Substitutions in a nanobody designed against a Halorientalis output domain protein

The target is a halobacterial output domain-containing protein from Halorientalis.

Target sequence: MTPPDDREVAYDAETGTYRTSYDPSTQNPSIRVLEAVGAVRDAEPTTLDPLDEYVDPDALDHVFGPTTEKSGVHGSLSFNYEGLLVVVHSDGEIELREQV

Starting nanobody, numbered sequentially: QVQLQESGGGLVQAGGSLRLSCAASGRTISDFSMGWYRQAPGKEREFVATILLDVLTDYADSVKGRFTISRDNAKNTVYLQMNSLKPEDTAVYYCAAHDSSRGALLHNDSASYDYWGQGTQVTVSS

In silico complex, binder last:
């Protein structure tokens, strides 16, 4: 796998996992998921399957993105998308993993 | 249709350890994300741990560093190793499974899990 360019998706060969992050105080995770999957698949995000067939992107952004309520949301959400297991964490980490 | 059956609960002194098992039948657990929940008397069922595929795990803050979830797909079984047990860990522990084909899993929302076991009692004496 070619490493991503300047979109900050790193590959951890020890775990077989692509890792990236987003800033939950300023950024919507749904956008970052599309960008990260596009980088891993070497594809423009607009060519990917619609995300809303796999996760509710408004719910994802409400729970894990910028909100008026910042009280300690601790949690993680996972779903299959574009042949990857995607995990979004409330601390701003996103993990992507091919099934092996 | 999958059936889940927990075992390994019991009475243990504070500071002790237990290992819970969740044996699955009907379908292979490799198709599922697997989790553990617990319910103490008079409280809502709460998230303990989940394991995705073979390596990705998530834990409730109250159990991090003390509990370890693992899976053995060849035995169709999920485990919860519970160390440094405290009286507040006393609860009925439930195994749960989420079929990844049914959409996203919110790890700490019991409504995201499709199948549940009958539960096993863990009692930690002070």
């Amino acid at each position: 796998m070619t490493p991503p360019d300047d979109r900050e998706v790193a590959y951890d060969a020890e775990t077989g996992t692509y890792r990236t992050s987003y800033d939950p105080s300023t950024q919507n995770p749904s956008i970052r998921v599309l960008e990260a999957v596009g980088a891993v698949r070497d594809a423009e995000p607009t060519t990917l399957d619609p995300l809303d067939e796999y996760v509710d992107p408004d719910a994802l952004d409400h729970v894990f993105g910028p909100t008026t309520e910042k009280s300690g949301v601790h949690g993680s959400l996972s779903f299959n998308y574009e042949g990857l297991l995607v995990v979004v964490h409330s601390d701003g980490e996103i993990e992507l993993r091919e099934q092996v | 249709q999958v059936q889940l059956q927990e075992s390994g609960g019991g009475l243990v002194q504070a500071g002790g350890s237990l290992r819970l098992s969740c044996a699955a039948s009907g379908r292979t657990i490799s198709d599922f994300s697997m989790g553990w929940y617990r319910q103490a008397p008079g409280k809502e069922r709460e998230f303990v741990a989940t394991i995705l595929l073979d390596v990705l795990t998530d834990y409730a803050d109250s159990v991090k560093g003390r509990f370890t979830i693992s899976r053995d797909n060849a035995k169709n079984t999920v485990y919860l190793q519970m160390n440094s047990l405290k009286p507040e860990d006393t609860a009925v522990y439930y195994c749960a499974a989420h079929d990844s084909s049914r959409g996203a899993l919110l790890h700490n929302d019991s409504a995201s899990y499709d199948y549940w076991g009958q539960g096993t009692q863990v009692t930690v004496s002070s």

All structures and effects here come from comparing computed models, not from measurements.

Step 1 changes the binder's leucine 56 to serine and aspartate 58 to lysine, both in CDR2. Leu56 rests against the target's Arg97, and Asp58 hydrogen bonds to its Ser76. Predicted binding is weaker, and the variant has no reliable placement. Giving up these contacts with nothing in return is a plausible cause. The starting design remains the parent, meaning the best design so far, on which each step is built.

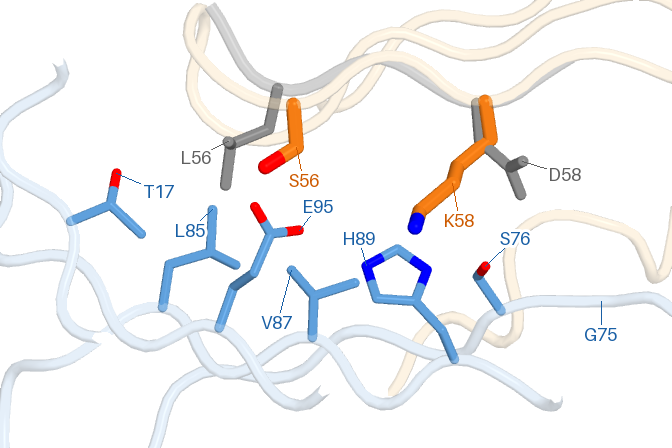
Leucine 56 to serine and aspartate 58 to lysine are overlaid on the parent's pose, with old side chains gray, new ones orange, and target residues including Ser76, His89 and Glu95 blue. These views use one predicted model apiece and draw its polar contacts as dashes; only those that persist from model to model count as bonds in the text.

Step 2 changes leucine 53 to tyrosine and aspartate 58 to tyrosine. In the parent, Leu53 touches the target's Leu85 and Arg97, while Asp58 bonds to its Ser76. The pair is predicted to be harmless but no improvement, and is not kept. Tyr53 touches target Leu85 and hydrogen bonds to Gln99, while Tyr58 lies against target Val87 and His89 and bonds to Glu95. The new contacts may simply balance those lost.

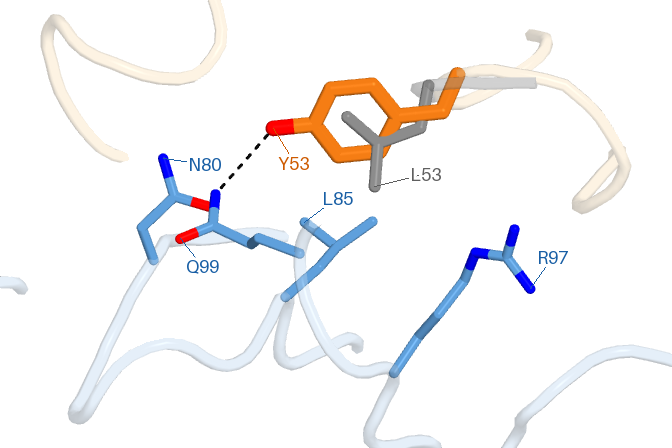
Leucine 53 to tyrosine is shown with target Asn80, Leu85, Arg97 and Gln99.

Step 3, in CDR3, changes histidine 107 to asparagine and asparagine 108 to serine. His107 lies against target Ser76, pairs with its backbone and hydrogen bonds to Ser78. Asn108 bonds to the backbone of target His74. The modelled interaction gets weaker, with no dependable pose. The smaller side chains may fit this edge of the target less closely.

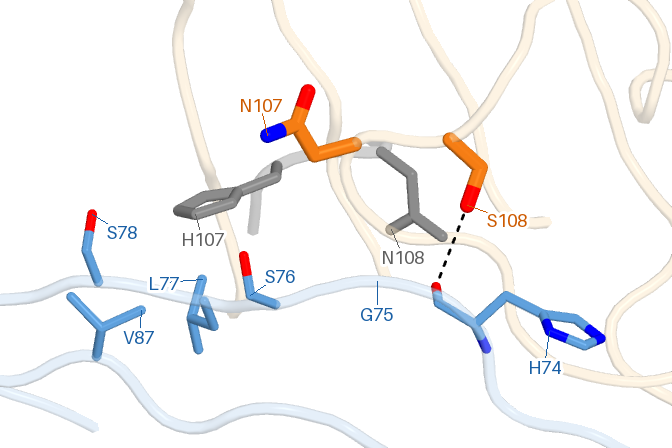
Histidine 107 to asparagine and asparagine 108 to serine appear beside target His74, Ser76 and Ser78.

Step 4 changes leucine 52 to phenylalanine and aspartate 58 to threonine. Leu52 sits against the target's Ser78, Leu85 and Val87, and Asp58 bonds to its Ser76. This is expected to reduce affinity. The binder's position becomes uncertain, so crowding by the ring and loss of the aspartate's bond are only possible explanations.

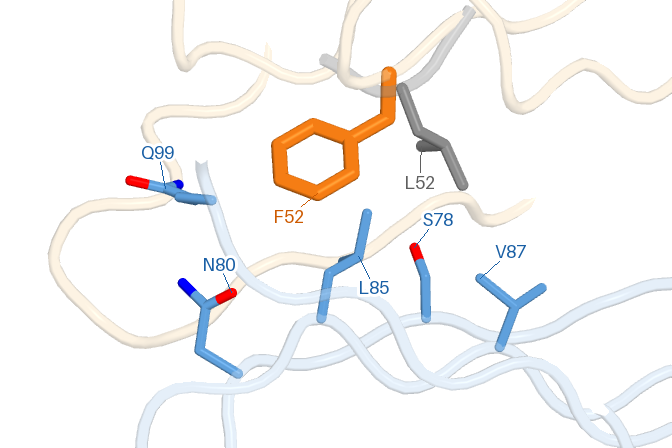
Leucine 52 to phenylalanine is overlaid on the parent's pose near target Ser78, Leu85 and Val87.

Step 5 combines leucine 53 to tyrosine, valine 55 to glycine, aspartate 58 to tyrosine and serine 110 to proline. Leu53 touches target Leu85 and Arg97, and Asp58 bonds to target Ser76. The binder's Val55 only grazes Arg97, and its Ser110 has no steady contact. Predicted binding is much stronger, and this becomes the parent.

Tyr53 hydrogen bonds to target Asn80 and Gln99 and covers Leu85, while Tyr58 repeats its contacts from step 2. The binder's Asp54 gains contact with Leu85, and its Leu52 leaves target Val87. Since the tyrosines alone made little difference, Gly55, Pro110 or both seem to matter, though neither steadily touches the target. Glycine permits unusual backbone turns and proline restricts motion, so they may act through loop shape.

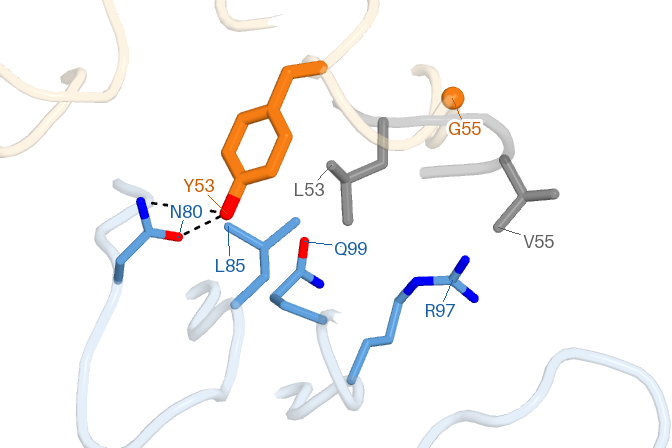
Leucine 53 to tyrosine and valine 55 to glycine are shown with target Asn80, Leu85, Arg97 and Gln99.

Step 6 changes leucine 52 to asparagine and leucine 56 to threonine. These leucines touch target Leu85 and Arg97, respectively. The pair is expected to hurt. Asn52 still meets Leu85 and Thr56 hydrogen bonds to Arg97, while the binder's His107 gains a bond to target Ser76 but loses packing against Ser78. A polar amide may be a poorer neighbor for the hydrophobic Leu85.

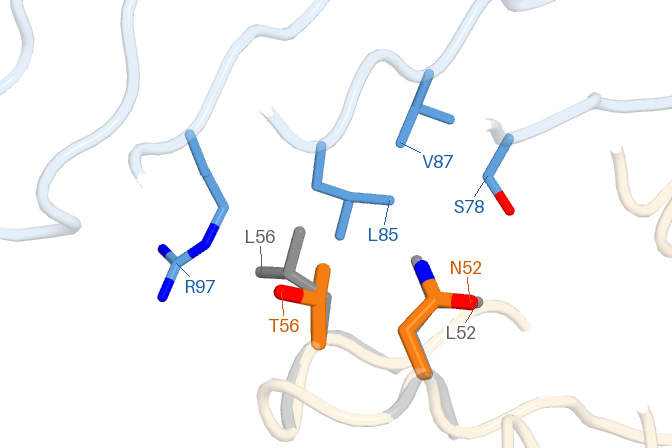
Leucine 52 to asparagine and leucine 56 to threonine appear with target Ser78, Leu85, Val87 and Arg97.

Step 7 changes alanine 104 to valine and leucine 106 to histidine. Ala104 contacts the target's Val55 and Leu77, and Leu106 its Phe64 and Leu77. The modelled interaction gets much weaker, and no clear binding mode emerges. Histidine probably suits this hydrophobic patch poorly, although the branched valine could also contribute.

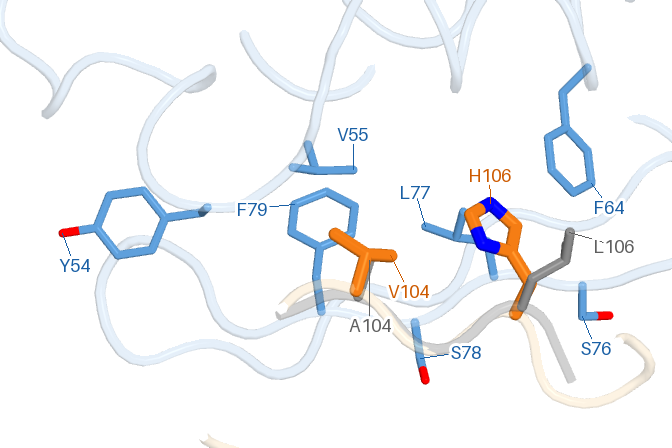
Alanine 104 to valine and leucine 106 to histidine are overlaid on the parent's pose by target Val55, Phe64 and Leu77.

Step 8 changes aspartate 54 to asparagine, leucine 56 to isoleucine, serine 100 to aspartate and asparagine 108 to serine. Asp54 touches target Leu85 and forms a salt bridge with Arg97, which Leu56 also contacts. Ser100 brushes target Asn80, and Asn108 bonds to the backbone of target Ser76. The set is predicted to be harmful. Ile56 keeps its contact and the Asp100 backbone bonds to Asn80, but Asn54 and Ser108 hardly reach the target. The lost salt bridge and Asn108 bond are likely costs.

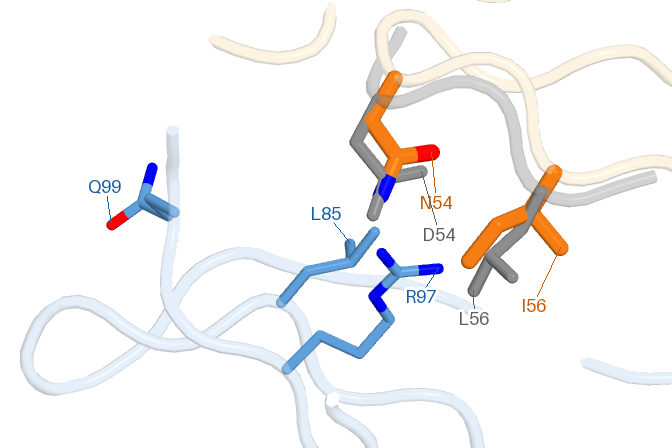
Aspartate 54 to asparagine and leucine 56 to isoleucine are shown with target Leu85, Arg97 and Gln99.

Step 9 changes alanine 104 to leucine and leucine 105 to arginine. Ala104 sits against target Val55 and Leu77, and Leu105 pairs backbone to backbone with target Ser78. Predicted binding is far weaker, and the complex cannot be placed with confidence. Extra bulk at 104 or charge at 105 may disturb the backbone pairing.

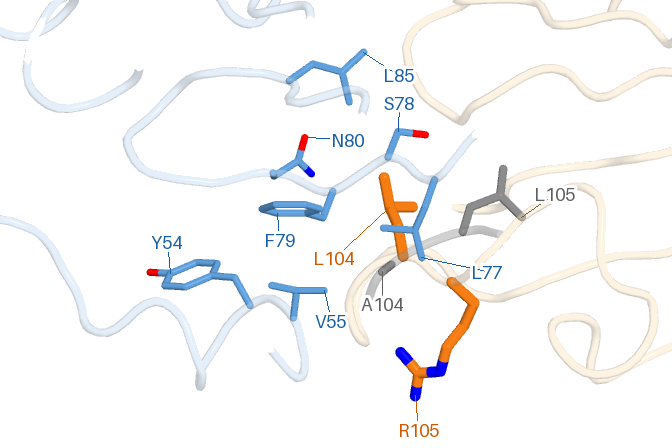
Alanine 104 to leucine and leucine 105 to arginine appear near target Val55, Leu77 and Ser78.

Step 10 changes alanine 104 to proline and histidine 107 to isoleucine. Ala104 touches the target's Val55 and Leu77, while His107 contacts and hydrogen bonds to its Ser76 and Ser78. The pair is expected to enhance affinity, and both substitutions are carried forward. Pro104 additionally reaches target Phe79. Ile107 loses the Ser78 bond but keeps the packing and backbone pairing with Ser76, and the binder's Asn108 now touches target Gly75. Proline may fill the patch while stiffening the loop, and isoleucine favors an extended strand, so either could be responsible.

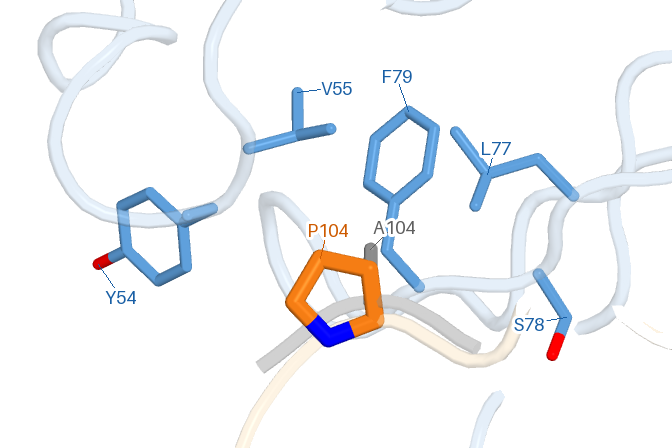
Alanine 104 to proline is shown with target Val55, Leu77 and Phe79.

Step 11 changes leucine 56 to threonine and leucine 105 to alanine. Leu56 leans on target Arg97, and the Leu105 backbone bonds to target Ser78. This is expected to hurt badly. Yet Ala105 keeps the backbone bond, Thr56 bonds to Arg97, and the binder's Ile107 gains contact with Ser78. The contacts do not explain the drop. Perhaps the Leu105 side chain supports the binder's own loop.

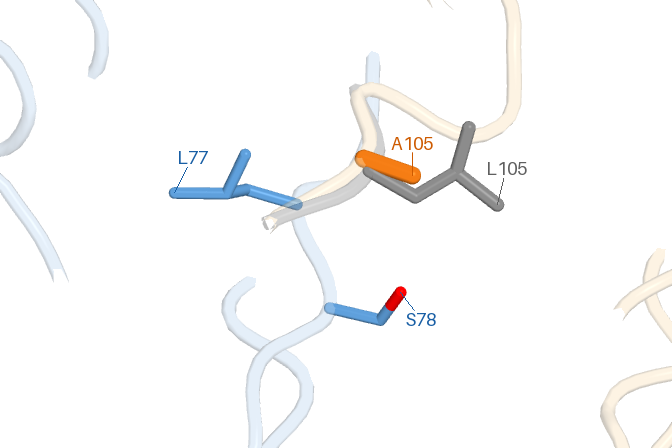
Leucine 105 to alanine appears beside target Leu77 and Ser78.

Step 12 changes leucine 52 to isoleucine and tyrosine 58 to lysine. Leu52 touches target Leu85, while Tyr58 covers target Val87 and His89 and bonds to Glu95. The modelled interaction weakens. Ile52 retains its contact, and Lys58 forms a salt bridge with Glu95 but lacks the ring's packing. That charge pair may not repay the lost aromatic surface.

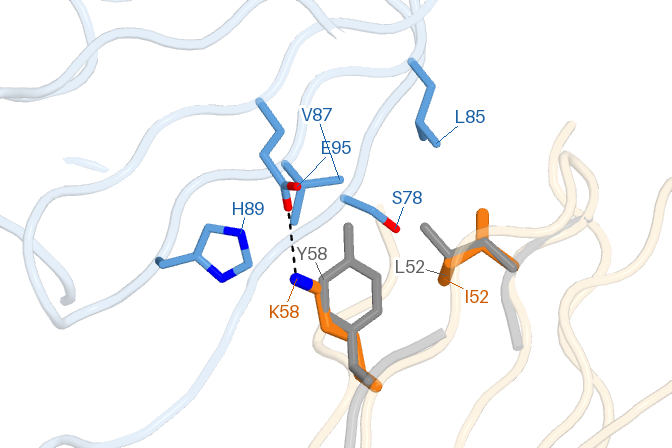
Tyrosine 58 to lysine and leucine 52 to isoleucine are shown with target Leu85, Val87, His89 and Glu95.

Step 13 changes leucine 52 to tryptophan, tyrosine 53 to arginine, aspartate 54 to serine and leucine 56 to arginine. Leu52, Tyr53 and Asp54 gather around target Leu85, Tyr53 bonds to target Asn80 and Gln99, and Asp54 and Leu56 engage target Arg97. A large loss of affinity is expected, and the pose is unresolved. Removing an acid and adding arginines near Arg97 could cause repulsion, and tryptophan may not fit.

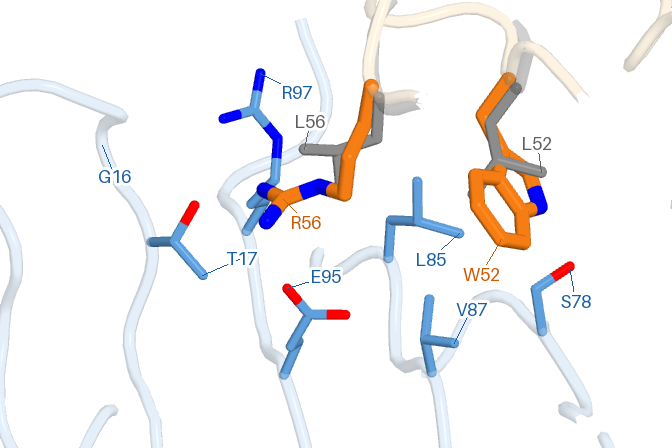
Leucine 56 to arginine and leucine 52 to tryptophan are overlaid on the parent's pose near target Leu85, Glu95 and Arg97.

Step 14 changes tyrosine 58 to serine and leucine 105 to histidine. Tyr58 engages the target's Val87, His89 and Glu95, and Leu105 pairs with its Ser78 backbone. The combination is predicted to be very harmful, leaving no trustworthy placement. Serine is probably too short to replace the ring, and losing Leu105 may add to the cost.

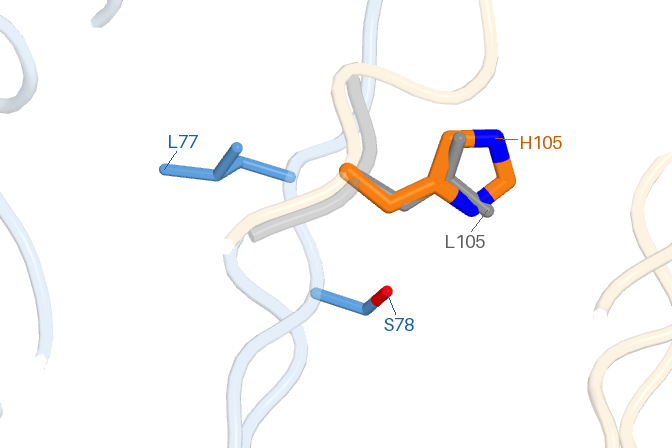
Leucine 105 to histidine is shown beside target Leu77 and Ser78.

Step 15 changes leucine 56 to glycine and serine 101 to arginine. Leu56 rests on target Arg97, while Ser101 has no lasting target contact. Predicted binding is stronger, making this the new parent. Gly56 only skims Arg97 and Arg101 finds no steady partner, but the binder's Tyr58 gains a hydrogen bond to Arg97. Removing the leucine may let those side chains meet, though an indirect effect of Arg101 cannot be excluded.

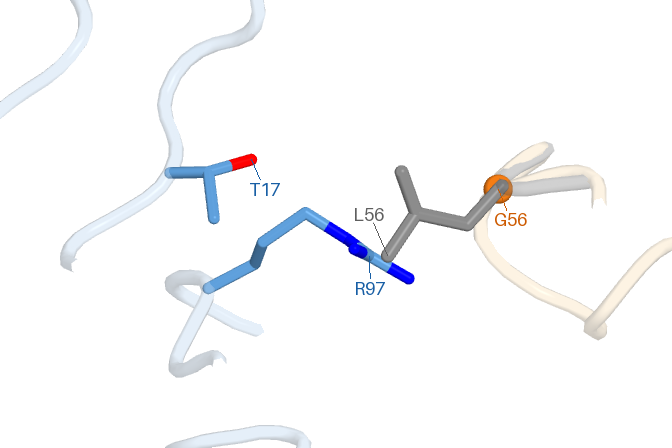
Leucine 56 to glycine appears with target Thr17 and Arg97.

Step 16 changes tyrosine 58 to histidine and leucine 105 to asparagine. Tyr58 lies across target Val87, His89 and Glu95 and bonds to Glu95 and Arg97, while Leu105 pairs with target Ser78. The modelled interaction gets far weaker. Asn105 preserves the backbone bond, but His58 makes only glancing contact. The shorter ring probably cannot span this surface, although the replacement of Leu105 again clouds the attribution.

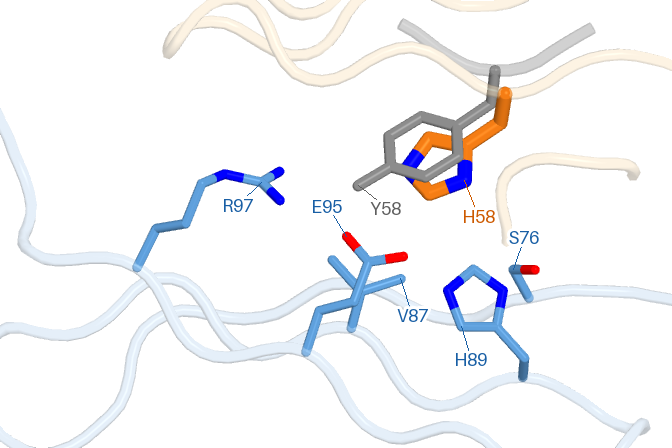
Tyrosine 58 to histidine is shown with target Val87, His89, Glu95 and Arg97.

Step 17 changes tyrosine 53 to aspartate and proline 104 to tryptophan. Tyr53 engages the target's Asn80, Leu85 and Gln99, and Pro104 its Val55, Leu77 and Phe79. This is expected to reduce affinity sharply. Trp104 touches the same residues as proline, whereas Asp53 holds no steady contact. Losing the tyrosine's interactions is a likely cause, possibly along with losing proline's rigidity.

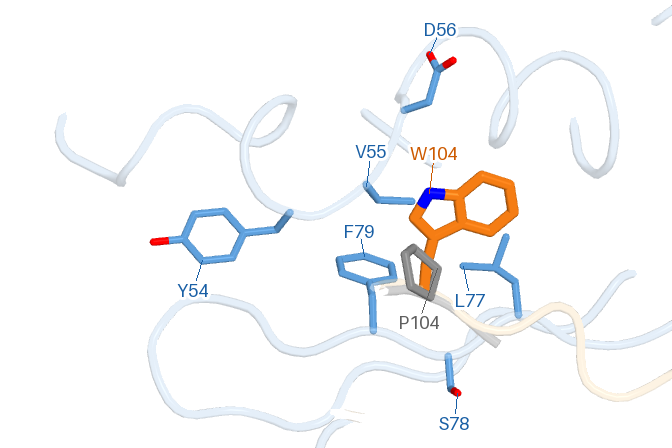
Proline 104 to tryptophan appears with target Val55, Leu77 and Phe79.

Step 18 changes aspartate 54 to isoleucine and proline 104 to phenylalanine. Asp54 touches target Leu85 and forms the salt bridge with Arg97, while Pro104 sits against target Val55, Leu77 and Phe79. Predicted binding is much weaker, with no settled arrangement of the complex. Isoleucine cannot form the salt bridge, and the large ring may distort CDR3, so both could contribute.

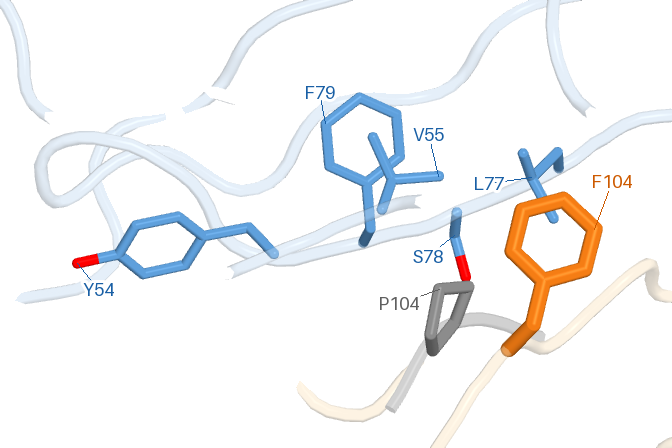
Proline 104 to phenylalanine is overlaid on the parent's pose near target Val55, Leu77 and Phe79.

The best design overall is the one from step 15, with a confidently modelled interface and far stronger predicted binding than the start. It carries Tyr53, Gly55, Gly56, Tyr58, Arg101, Pro104, Ile107 and Pro110.

Its sequence: QVQLQESGGGLVQAGGSLRLSCAASGRTISDFSMGWYRQAPGKEREFVATILYDGGTYYADSVKGRFTISRDNAKNTVYLQMNSLKPEDTAVYYCAAHDSRRGPLLINDPASYDYWGQGTQVTVSS

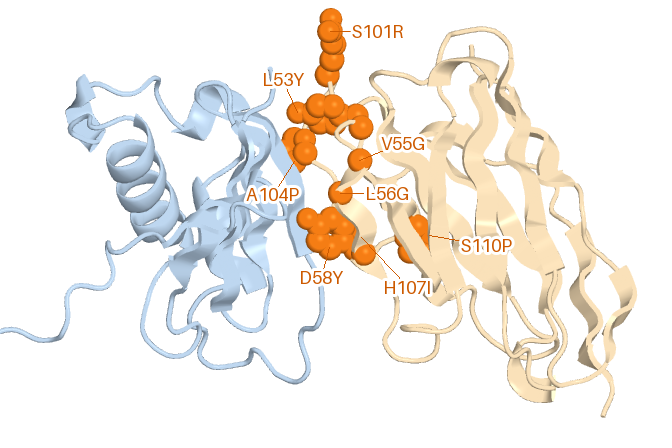
The whole final complex shows the target in pale blue and the binder in pale orange, with side chains that differ from the start as orange spheres.

The predictions favor a CDR3 that runs along the target's strand, with backbone bonds from binder positions 105 and 107 to target Ser78 and Ser76, flanked by bonds from Ser100 and Asn108. They favor compact proline at 104 and leucine at 106 against the hydrophobic patch of target Val55, Phe64, Leu77 and Phe79, along with isoleucine at 107. Leucine also looks worth keeping at 105, since every variant replacing it fares far worse, though always with another substitution present.

In CDR2, the models prefer tyrosines, which can pack and hydrogen bond at once: Tyr53 toward target Asn80, Leu85 and Gln99, and Tyr58 toward target Val87, His89, Glu95 and Arg97. They also prefer the binder's Leu52 beside Leu85 and its acidic Asp54 opposite Arg97, with Gly55, Gly56 and Pro110 possibly helping indirectly. With the caution that all substitutions come in groups, the predictions argue against large side chains at 52 or 104, a polar residue at 106, loss of the charge at 54, and small or charged replacements for either tyrosine.